Mutating a nanobody against a bacterial acylphosphatase

The target is a bacterial acylphosphatase: MKTGMHCVIYGRVQGVGFRQSTQKKAQALGVGGWVRNCENGSVELVAAGEQVAVQALVDWLEQGPLLAEVTQLEINPLTHFESFETFKVMAD

The starting nanobody, numbered sequentially like the target, is: EVQLVESGGGLVQAGGSLRLSCVASGITVRTNSLAWYRQPPGNERDWVATILRISKMYADSVKGRFTVSRDNAKNTLYLQMNSLEPEDTATYYCWDLQNKIWGQGTLVTVSS

Predicted starting complex, target first:
């Protein structure tokens, strides 16, 4: 069962290795997509893959890497999403 | 040993309400991430709702009608189902995201 989710992560989440850690976690789970920093200080991502794998990634996002402090996570299921072969860190 | 046991299923008229329970042992409901899935007759298991450390998520088909919650004192996960429709007929399963364990399921039948 495949799904896609769009997430926005708030808190102390930039400059703490969040994007790179997310890529590593997504790769380990077999989840495709991308992650980027937003100008407002948040981190934004799209994740696509098997339902339980995508949910496992989202569960990890609430903690993030060691130095992150996640205060809020916006999660929106996607009705249409591309097939992603990899998980990419987007440049600023 | 981690176990999840669902209960509270049964027959209900369309428009009615039902609360499902998932009693956990070997883990604490307070700190673990847990989900509800359902399997309609002859179909694949579909995601319903998830409760994480901070956030709750719902499938579009149940948003506004279903509510997931915890009772830490009873180590129990609940699914409150309101405004039930015949399309909600399924076996409902509890899932522990960290331990990757399914419960045995509880059958909900919604008649028109």
């Amino acid at each position: 069962m495949k799904t896609g989710m769009h997430c926005v992560i708030y808190g102390r989440v930039q400059g703490v290795g969040f994007r790179q850690s997310t890529q590593k976690k997504a790769q380990a789970l077999g989840v495709g997509g991308w992650v980027r920093n937003c100008e407002n200080g948040s981190v934004e991502l799209v994740a696509a893959g098997e339902q339980v794998a995508v949910q496992a990634l989202v569960d990890w996002l609430e903690q993030g890497p060691l130095l992150a402090e996640v205060t809020q996570l916006e999660i929106n299921p996607l009705t249409h999403f591309e097939s992603f072969e990899t998980f990419k860190v987007m440049a600023d | 040993e981690v176990q999840l046991v669902e209960s509270g299923g049964g027959l209900v008229q369309a428009g009615g309400s039902l609360r499902l329970s998932c009693v956990a042992s070997g883990i604490t409901v307070r700190t673990n991430s847990l989900a509800w899935y359902r399997q309609p007759p002859g179909n694949e298991r579909d995601w319903v709702a998830t409760i994480l450390r901070i956030s709750k998520m719902y499938a579009d088909s149940v948003k506004g009608r279903f509510t997931v919650s915890r009772d830490n004192a009873k180590n129990t996960l609940y699914l409150q189902m309101n405004s039930l429709e015949p399309e909600d007929t399924a076996t409902y399963y509890c899932w522990d995201l960290q331990n990757k364990i399914w419960g045995q399921g509880t059958l909900v039948t919604v008649s028109s």

Every structure and outcome here comes from computation, and no affinity was measured.

The first variant changed the nanobody's Leu97 to Ile. This CDR3 leucine lay against target helix residues Gln55 and Asp59. Predicted binding was improved, and the variant became the best design so far. Ile97 kept the contact with Asp59 and touched Ala56 in place of Gln55. Isoleucine branches closer to the backbone than leucine, which may have fitted this patch of helix better.

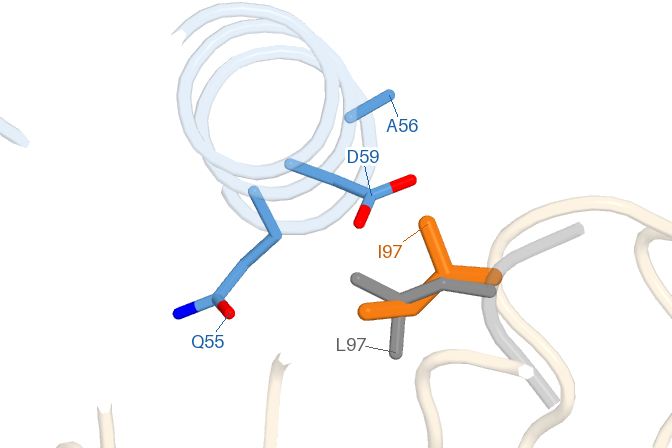
Leu97 to Ile near target Gln55, Ala56 and Asp59, with the old side chain gray, the new one orange and target residues blue. Dashes in these pictures mark polar contacts in a single prediction; only those that persist from model to model count as bonds in the text.

The next variant combined Ser33 to Arg, Met57 to Pro, Trp95 to Tyr and Ile97 to Thr. Ser33 had hydrogen-bonded to target Asp59, while Met57 covered the target's Met5, Val58 and Ile75, Trp95 its Val52, and Ile97 its Ala56 and Asp59. Predicted affinity decreased sharply, and the mutations were dropped. No reliable complex emerged. Proline may have distorted the CDR2 strand, but any of the four could have been responsible.

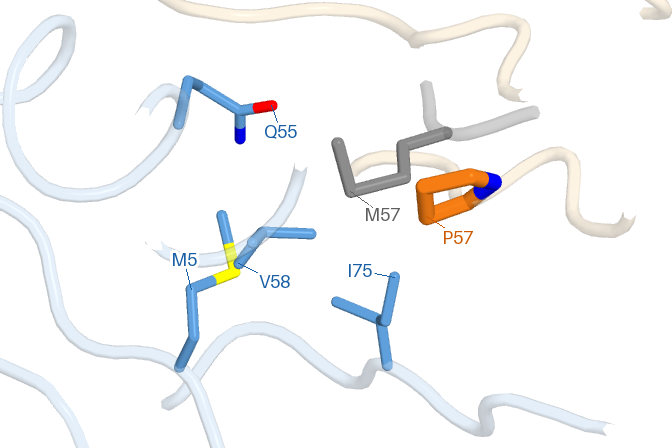
Met57 to Pro, with target Met5, Gln55, Val58 and Ile75.

Leu52 to Val was tried alone, at a CDR2 position nestled against target Val58, Asp59 and Glu62. This variant was expected to be a much weaker binder and was set aside. Its placement on the target was uncertain. Valine is hydrophobic too, but one carbon shorter, and plausibly could not fill the space as leucine had.

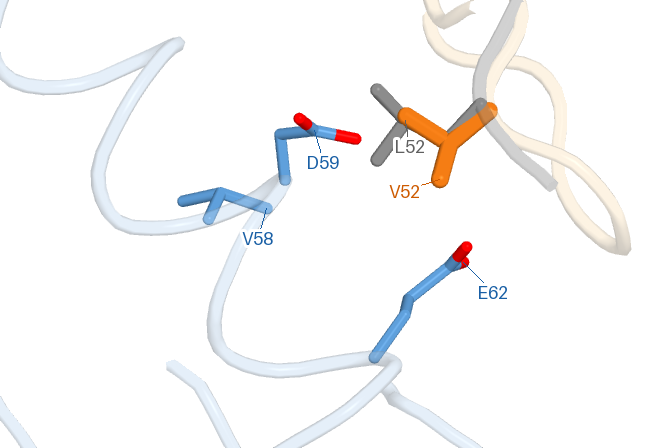
Leu52 to Val, overlaid on the earlier pose beside target Val58, Asp59 and Glu62.

Ser33 to Arg, Thr50 to Ile, Leu52 to Met and Ser55 to Lys came together. The three polar residues had hydrogen-bonded to target Asp59, Gln55 and Glu62, respectively, and Leu52 sat against the same helix. Predicted binding was greatly reduced, so none was kept. There was no dependable pose to inspect. Positive charges might seem suited to an acidic surface, but long side chains may not fit where serines did, and losing Leu52 could have been enough.

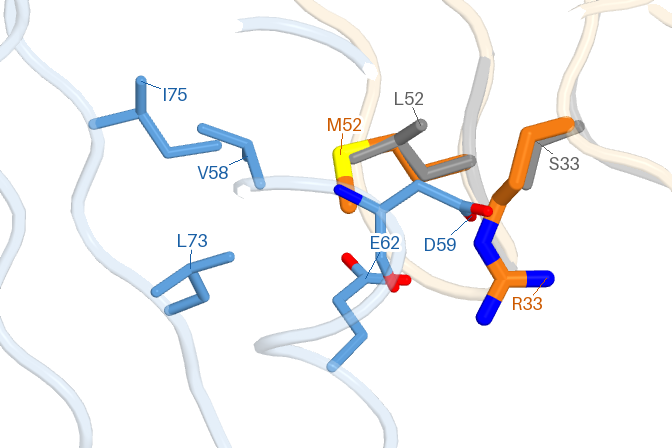
Leu52 to Met and Ser33 to Arg, overlaid on the earlier pose near target Val58, Asp59 and Glu62.

Another variant paired Arg30 to Ser with Met57 to Ile. Arg30, in CDR1, had no consistent contact with the target, whereas Met57 touched target Met5, Val58 and Ile75. Predicted affinity increased, and both mutations were carried forward. Ser30 also stayed off the interface, and Ile57 rested on target Ile75 and Pro77, a hydrophobic strand surface suited to a compact nonpolar side chain. In the nanobody framework, Asp46 and the backbone of Trp47 gained hydrogen bonds to target Gln51, and Trp47 picked up contact with Met5. A small shift in seating may explain the gain, though neither mutation was tested alone.

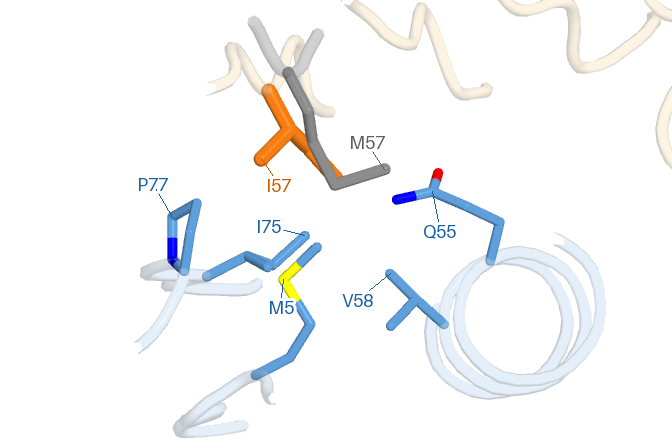
Met57 to Ile, with target Met5, Val58, Ile75 and Pro77.

Thr50 to Gly, Ser55 to Tyr, Ile57 to Glu and Tyr58 to Ser then altered CDR2. Thr50 and Ser55 had hydrogen-bonded to target Gln55 and Glu62, Ile57 lay on target Ile75 and Pro77, and Tyr58 only grazed Pro77. The result was a steep decrease in predicted affinity, and the best design so far stayed in place. The model could not settle on a binding mode. A charged glutamate on the hydrophobic patch is one possible cause among several.

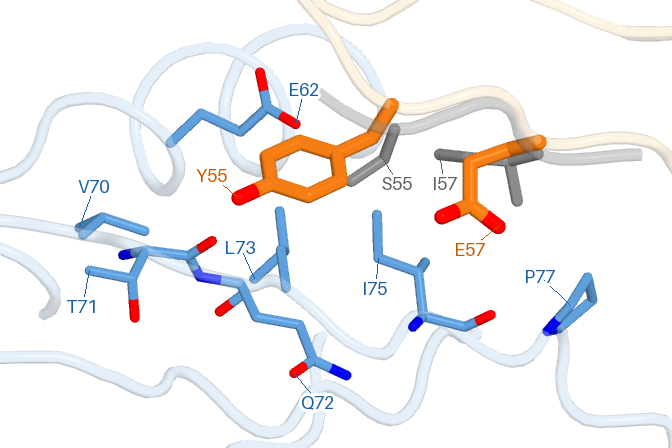
Ile57 to Glu and Ser55 to Tyr, overlaid on the earlier pose near target Glu62, Ile75 and Pro77.

Arg53 to Ser and Ser55 to Asp changed two nanobody residues that hydrogen-bonded to target Glu62, each through both backbone and side chain. Predicted binding was severely reduced, and the pair was discarded. No trustworthy pose was found. Removing a positive charge and adding a negative one beside a glutamate could have been repulsive, although the two effects cannot be separated.

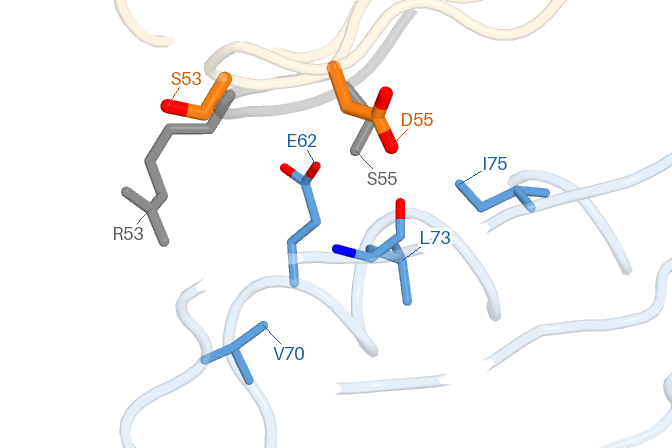
Ser55 to Asp and Arg53 to Ser, overlaid on the earlier pose around target Glu62.

Leu52 to Ile came next, again at the position touching target Val58, Asp59 and Glu62. A far weaker binder was expected, and leucine stayed. The complex could not be modelled with confidence. Isoleucine matches leucine in size, so length alone cannot explain this site. Both valine and isoleucine branch next to the backbone, suggesting that the fit depended on leucine's shape.

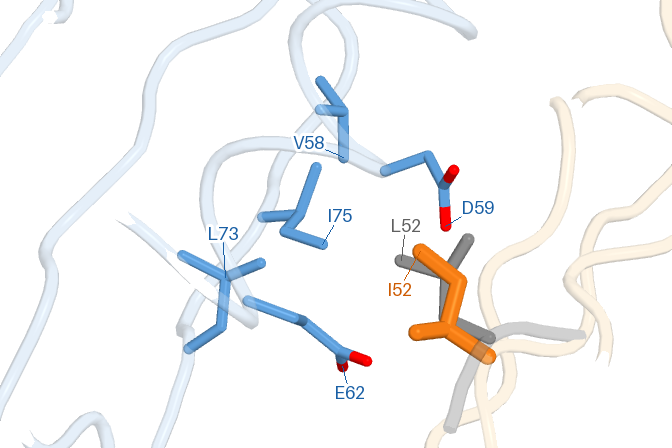
Leu52 to Ile, overlaid on the earlier pose beside target Val58, Asp59 and Glu62.

Tyr58 to His replaced a nanobody ring that just brushed target Pro77. Predicted binding was essentially unchanged, and the mutation was not adopted. His58 made the same glancing contact, so this position probably contributed little with either ring.

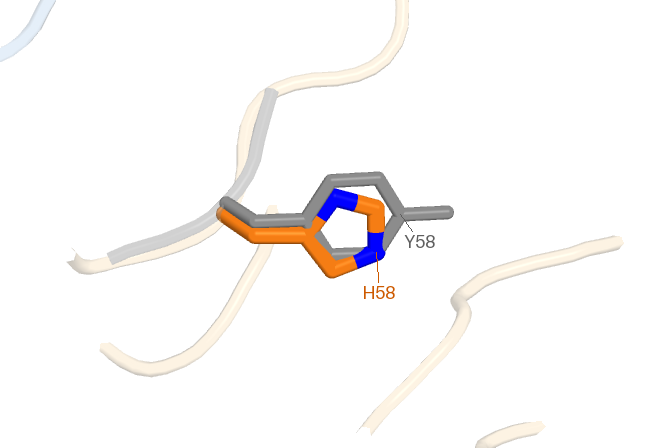
Tyr58 to His, with no target residue close enough to be drawn.

The following variant carried Thr50 to Ser, Ser55 to Asp, Ile57 to Val and Ile97 to Trp. Thr50 and Ser55 had been bonded to target Gln55 and Glu62; Ile57 touched the target's Ile75 and Pro77, and Ile97 its Ala56 and Asp59. Predicted affinity decreased substantially, and nothing was retained. The binding orientation was unresolved. Aspartate near Glu62 was again a suspect, as was a bulky tryptophan against the helix.

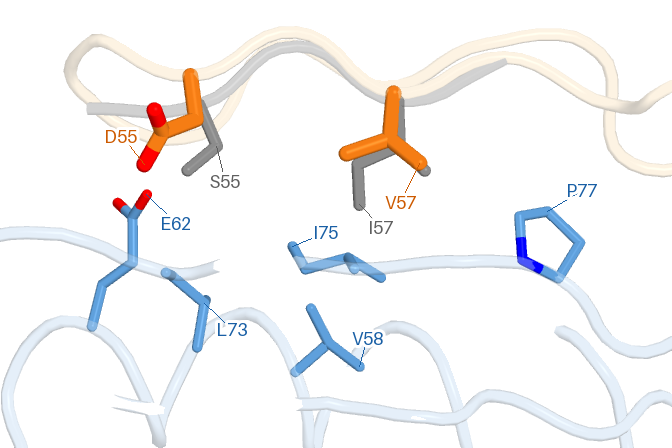
Ser55 to Asp and Ile57 to Val, overlaid on the earlier pose near target Glu62, Ile75 and Pro77.

Ile54 to Met, Ser55 to Ala, Tyr58 to Phe and Ile97 to Ser were introduced together. Ile54 and Ser55 had both hydrogen-bonded to target Glu62, Tyr58 skimmed Pro77, and Ile97 leaned on Ala56 and Asp59. This variant was expected to be a stronger binder and became the best design so far. Met54 kept the backbone bond to Glu62 and reached target strand residues Val70, Thr71 and Gln72, while Ser97 hydrogen-bonded to Asp59. Ala55 only brushed Glu62, and Phe58 stayed marginal.

Elsewhere, the nanobody's Tyr37 and Asp60 gained hydrogen bonds to target Gln55 and Thr79. Its Thr50 and Gln98 lost their bonds to Gln55 and Asp59, and Trp47 lost contact with Gln55. Methionine's flexible reach and a hydroxyl facing a carboxylate may have outweighed the losses, but the credit belongs to the set.

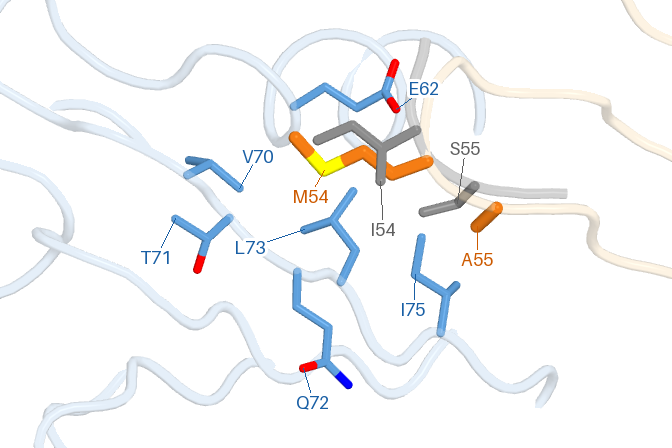
Ile54 to Met and Ser55 to Ala, with target Glu62, Val70, Thr71 and Gln72.

Ser33 to Asp, Thr50 to Arg, Leu52 to Phe and Ile57 to Leu followed. Ser33 had bonded to target Asp59, Thr50 now only grazed Gln55 and Asp59, Leu52 sat on the helix, and Ile57 covered Ile75 and Pro77. Predicted binding was heavily reduced, and the set was abandoned. No convincing complex formed in the model. Asp33 may have repelled target Asp59, and the larger residues at 50 and 52 may have crowded the helix.

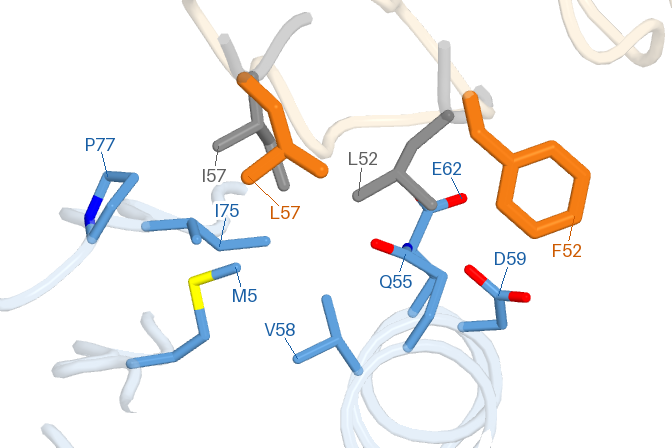
Leu52 to Phe and Ile57 to Leu, with target Val58, Asp59, Glu62, Ile75 and Pro77.

Ser33 to Ala and Arg53 to Asn replaced side chains that hydrogen-bonded to target Asp59 and to the backbone of Glu62, respectively. Predicted affinity decreased by a wide margin, and both original residues stayed. The pose was uncertain. Alanine has no hydroxyl and asparagine lacks arginine's reach and charge, so either loss might have mattered, even without added bulk.

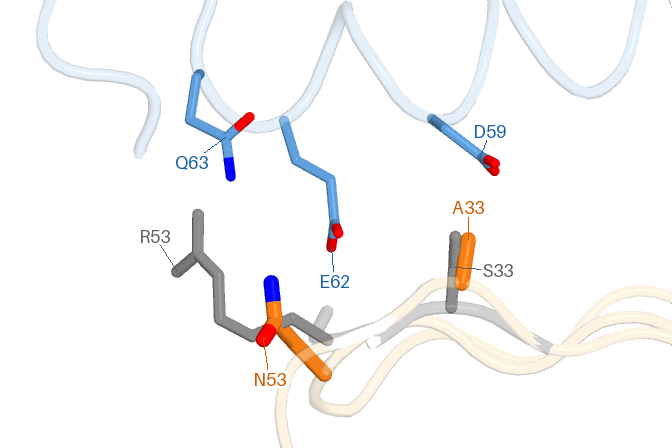
Arg53 to Asn and Ser33 to Ala, overlaid on the earlier pose near target Asp59, Glu62 and Gln63.

A further variant combined Ser33 to Arg, Leu52 to Asn, Ile57 to Thr and Ser97 to Ile. Both serines had bonded to target Asp59, while Leu52 touched the target's Val58, Asp59 and Glu62, and Ile57 its Ile75 and Pro77. It was expected to be a much weaker binder and was not kept. No pose could be trusted. Ile97 had been accommodated earlier, so suspicion falls more on the arginine and on the polar replacements at hydrophobic contacts.

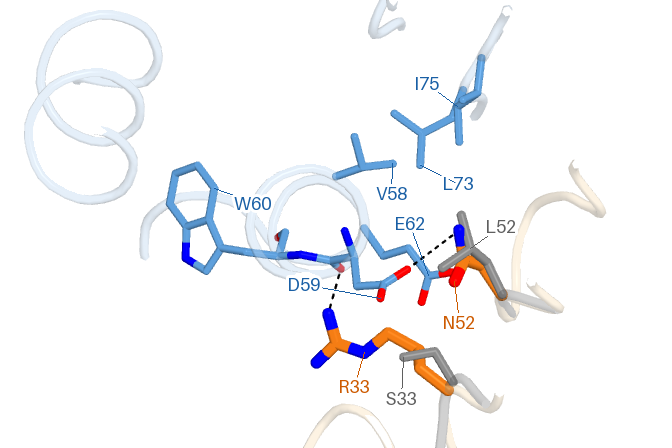
Leu52 to Asn and Ser33 to Arg, with target Val58, Asp59, Trp60 and Glu62.

Ser33 to Leu, Ala35 to Lys, Leu52 to Gly and Ser97 to Trp all lay along the target helix. The serines had bonded to its Asp59, Ala35 lightly touched Gln55, and Leu52 covered Val58, Asp59 and Glu62. Predicted binding was drastically reduced, leaving the best design so far as it was. The nanobody had no clear placement. Glycine probably left a hollow while the other three added bulk where there was little room.

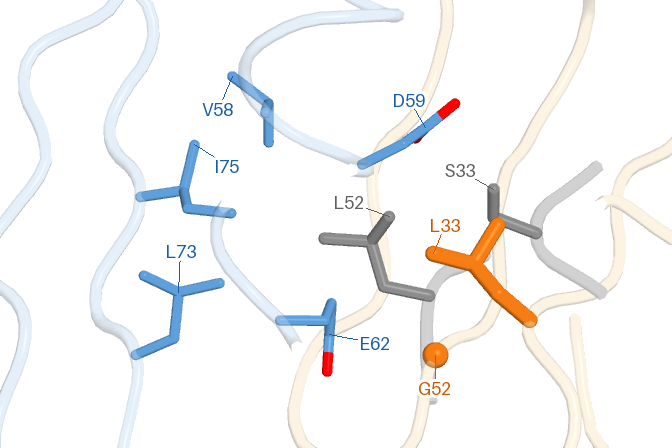
Leu52 to Gly and Ser33 to Leu, with target Val58, Asp59 and Glu62.

Ala35 to Leu was tested by itself, at the nanobody position that made only faint contact with target Gln55. Predicted affinity decreased sharply, and alanine was retained. No reliable pose was obtained. Leucine may have collided with the helix or disturbed neighboring nanobody side chains, so a faint contact need not mean spare room.

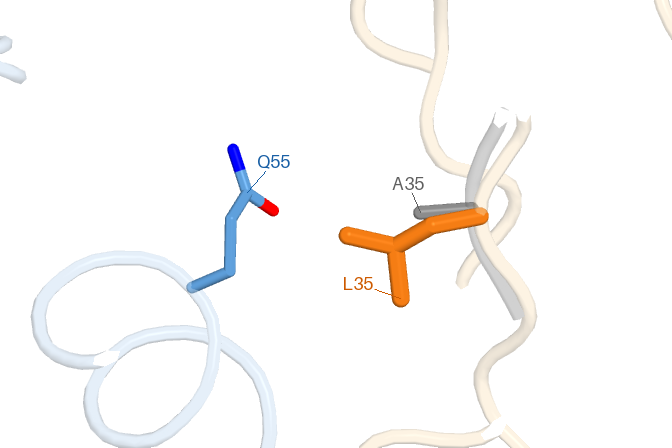
Ala35 to Leu beside target Gln55.

Leu52 to Arg was paired with Met54 to Phe. Leu52 had touched target Val58, Asp59 and Glu62, and Met54 lay along Val70, Thr71 and Gln72 with its backbone bonded to Glu62. The expectation was a far weaker binder, so neither mutation was taken up. The complex was poorly defined. Nearby acids evidently did not rescue the arginine variant, perhaps because leucine's shape was lost, though the rigid ring at 54 could also have interfered.

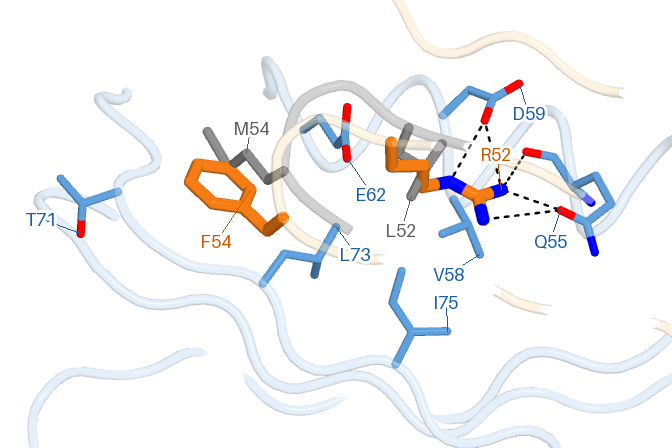
Leu52 to Arg and Met54 to Phe, with target Val58, Asp59, Glu62 and Thr71.

Ser33 to Leu and Thr50 to Tyr enlarged a residue hydrogen-bonded to target Asp59 and another that skimmed Gln55 and Asp59. Predicted binding was greatly reduced, and the pair was dropped. The model found no firm pose. Leucine cannot replace serine's hydrogen bond, and either larger side chain could have pushed the helix away.

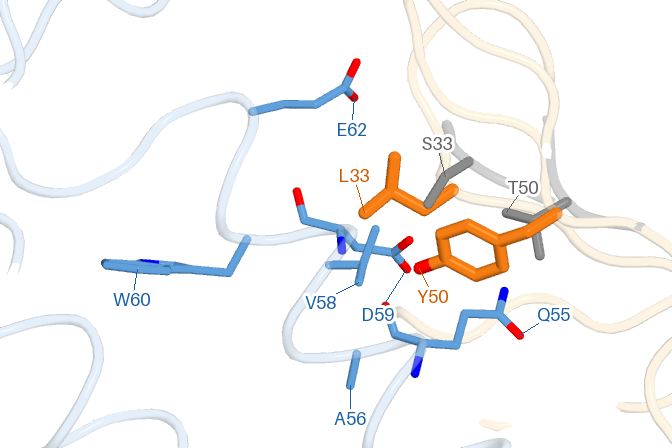
Thr50 to Tyr and Ser33 to Leu, overlaid on the earlier pose near target Gln55, Ala56 and Asp59.

The best design overall carried Arg30 to Ser, Ile54 to Met, Ser55 to Ala, Met57 to Ile, Tyr58 to Phe and Leu97 to Ser, the last by way of isoleucine. It was expected to be a much stronger binder than the starting nanobody, and its interface was modelled with confidence.

Its sequence is: EVQLVESGGGLVQAGGSLRLSCVASGITVSTNSLAWYRQPPGNERDWVATILRMAKIFADSVKGRFTVSRDNAKNTLYLQMNSLEPEDTATYYCWDSQNKIWGQGTLVTVSS

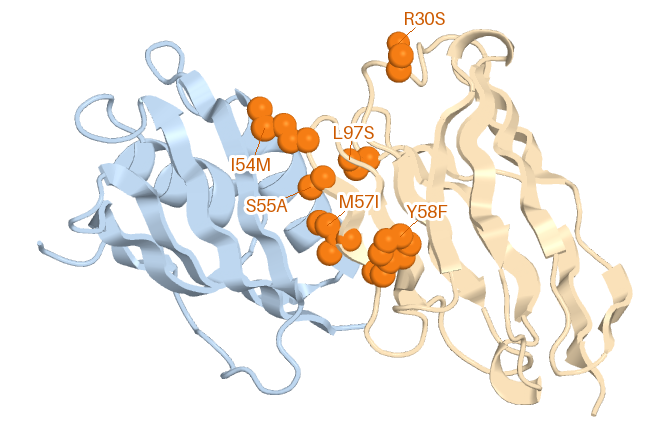
The whole final complex, with the target pale blue, the nanobody pale orange and side chains that differ from the start as orange spheres.

The predictions favor a binder that fits closely against the target helix running from Gln51 to Glu62. The clearest preference was for leucine at nanobody position 52, against target Val58, Asp59 and Glu62. Small hydroxyl side chains at 33 and 97 served target Asp59, although 97 also accepted isoleucine. Target Glu62 was held by Arg53 and the backbone at 53 and 54, while the serine at 55 proved dispensable in the final combination.

Around that center, the predictions favor nonpolar side chains on the target's strands, with Met54 along Val70 to Gln72 and Ile57 on Ile75 and Pro77. The nanobody's Trp95 and Tyr37 covered target Val52, and Trp47 lay on Met5, Gln51 and Pro77. Framework residues Tyr37, Glu44, Asp46 and Asp60 added hydrogen bonds to target Gln55, Met1, Gln51 and Thr79, respectively.

On single-mutation evidence, the predictions argue against valine or isoleucine at nanobody position 52 and against leucine's bulk at 35. Less certainly, because these changes came only in combinations, they also discourage replacing Ser33 or Arg53, enlarging Thr50, making position 57 polar, and putting acidic side chains opposite target Asp59 or Glu62.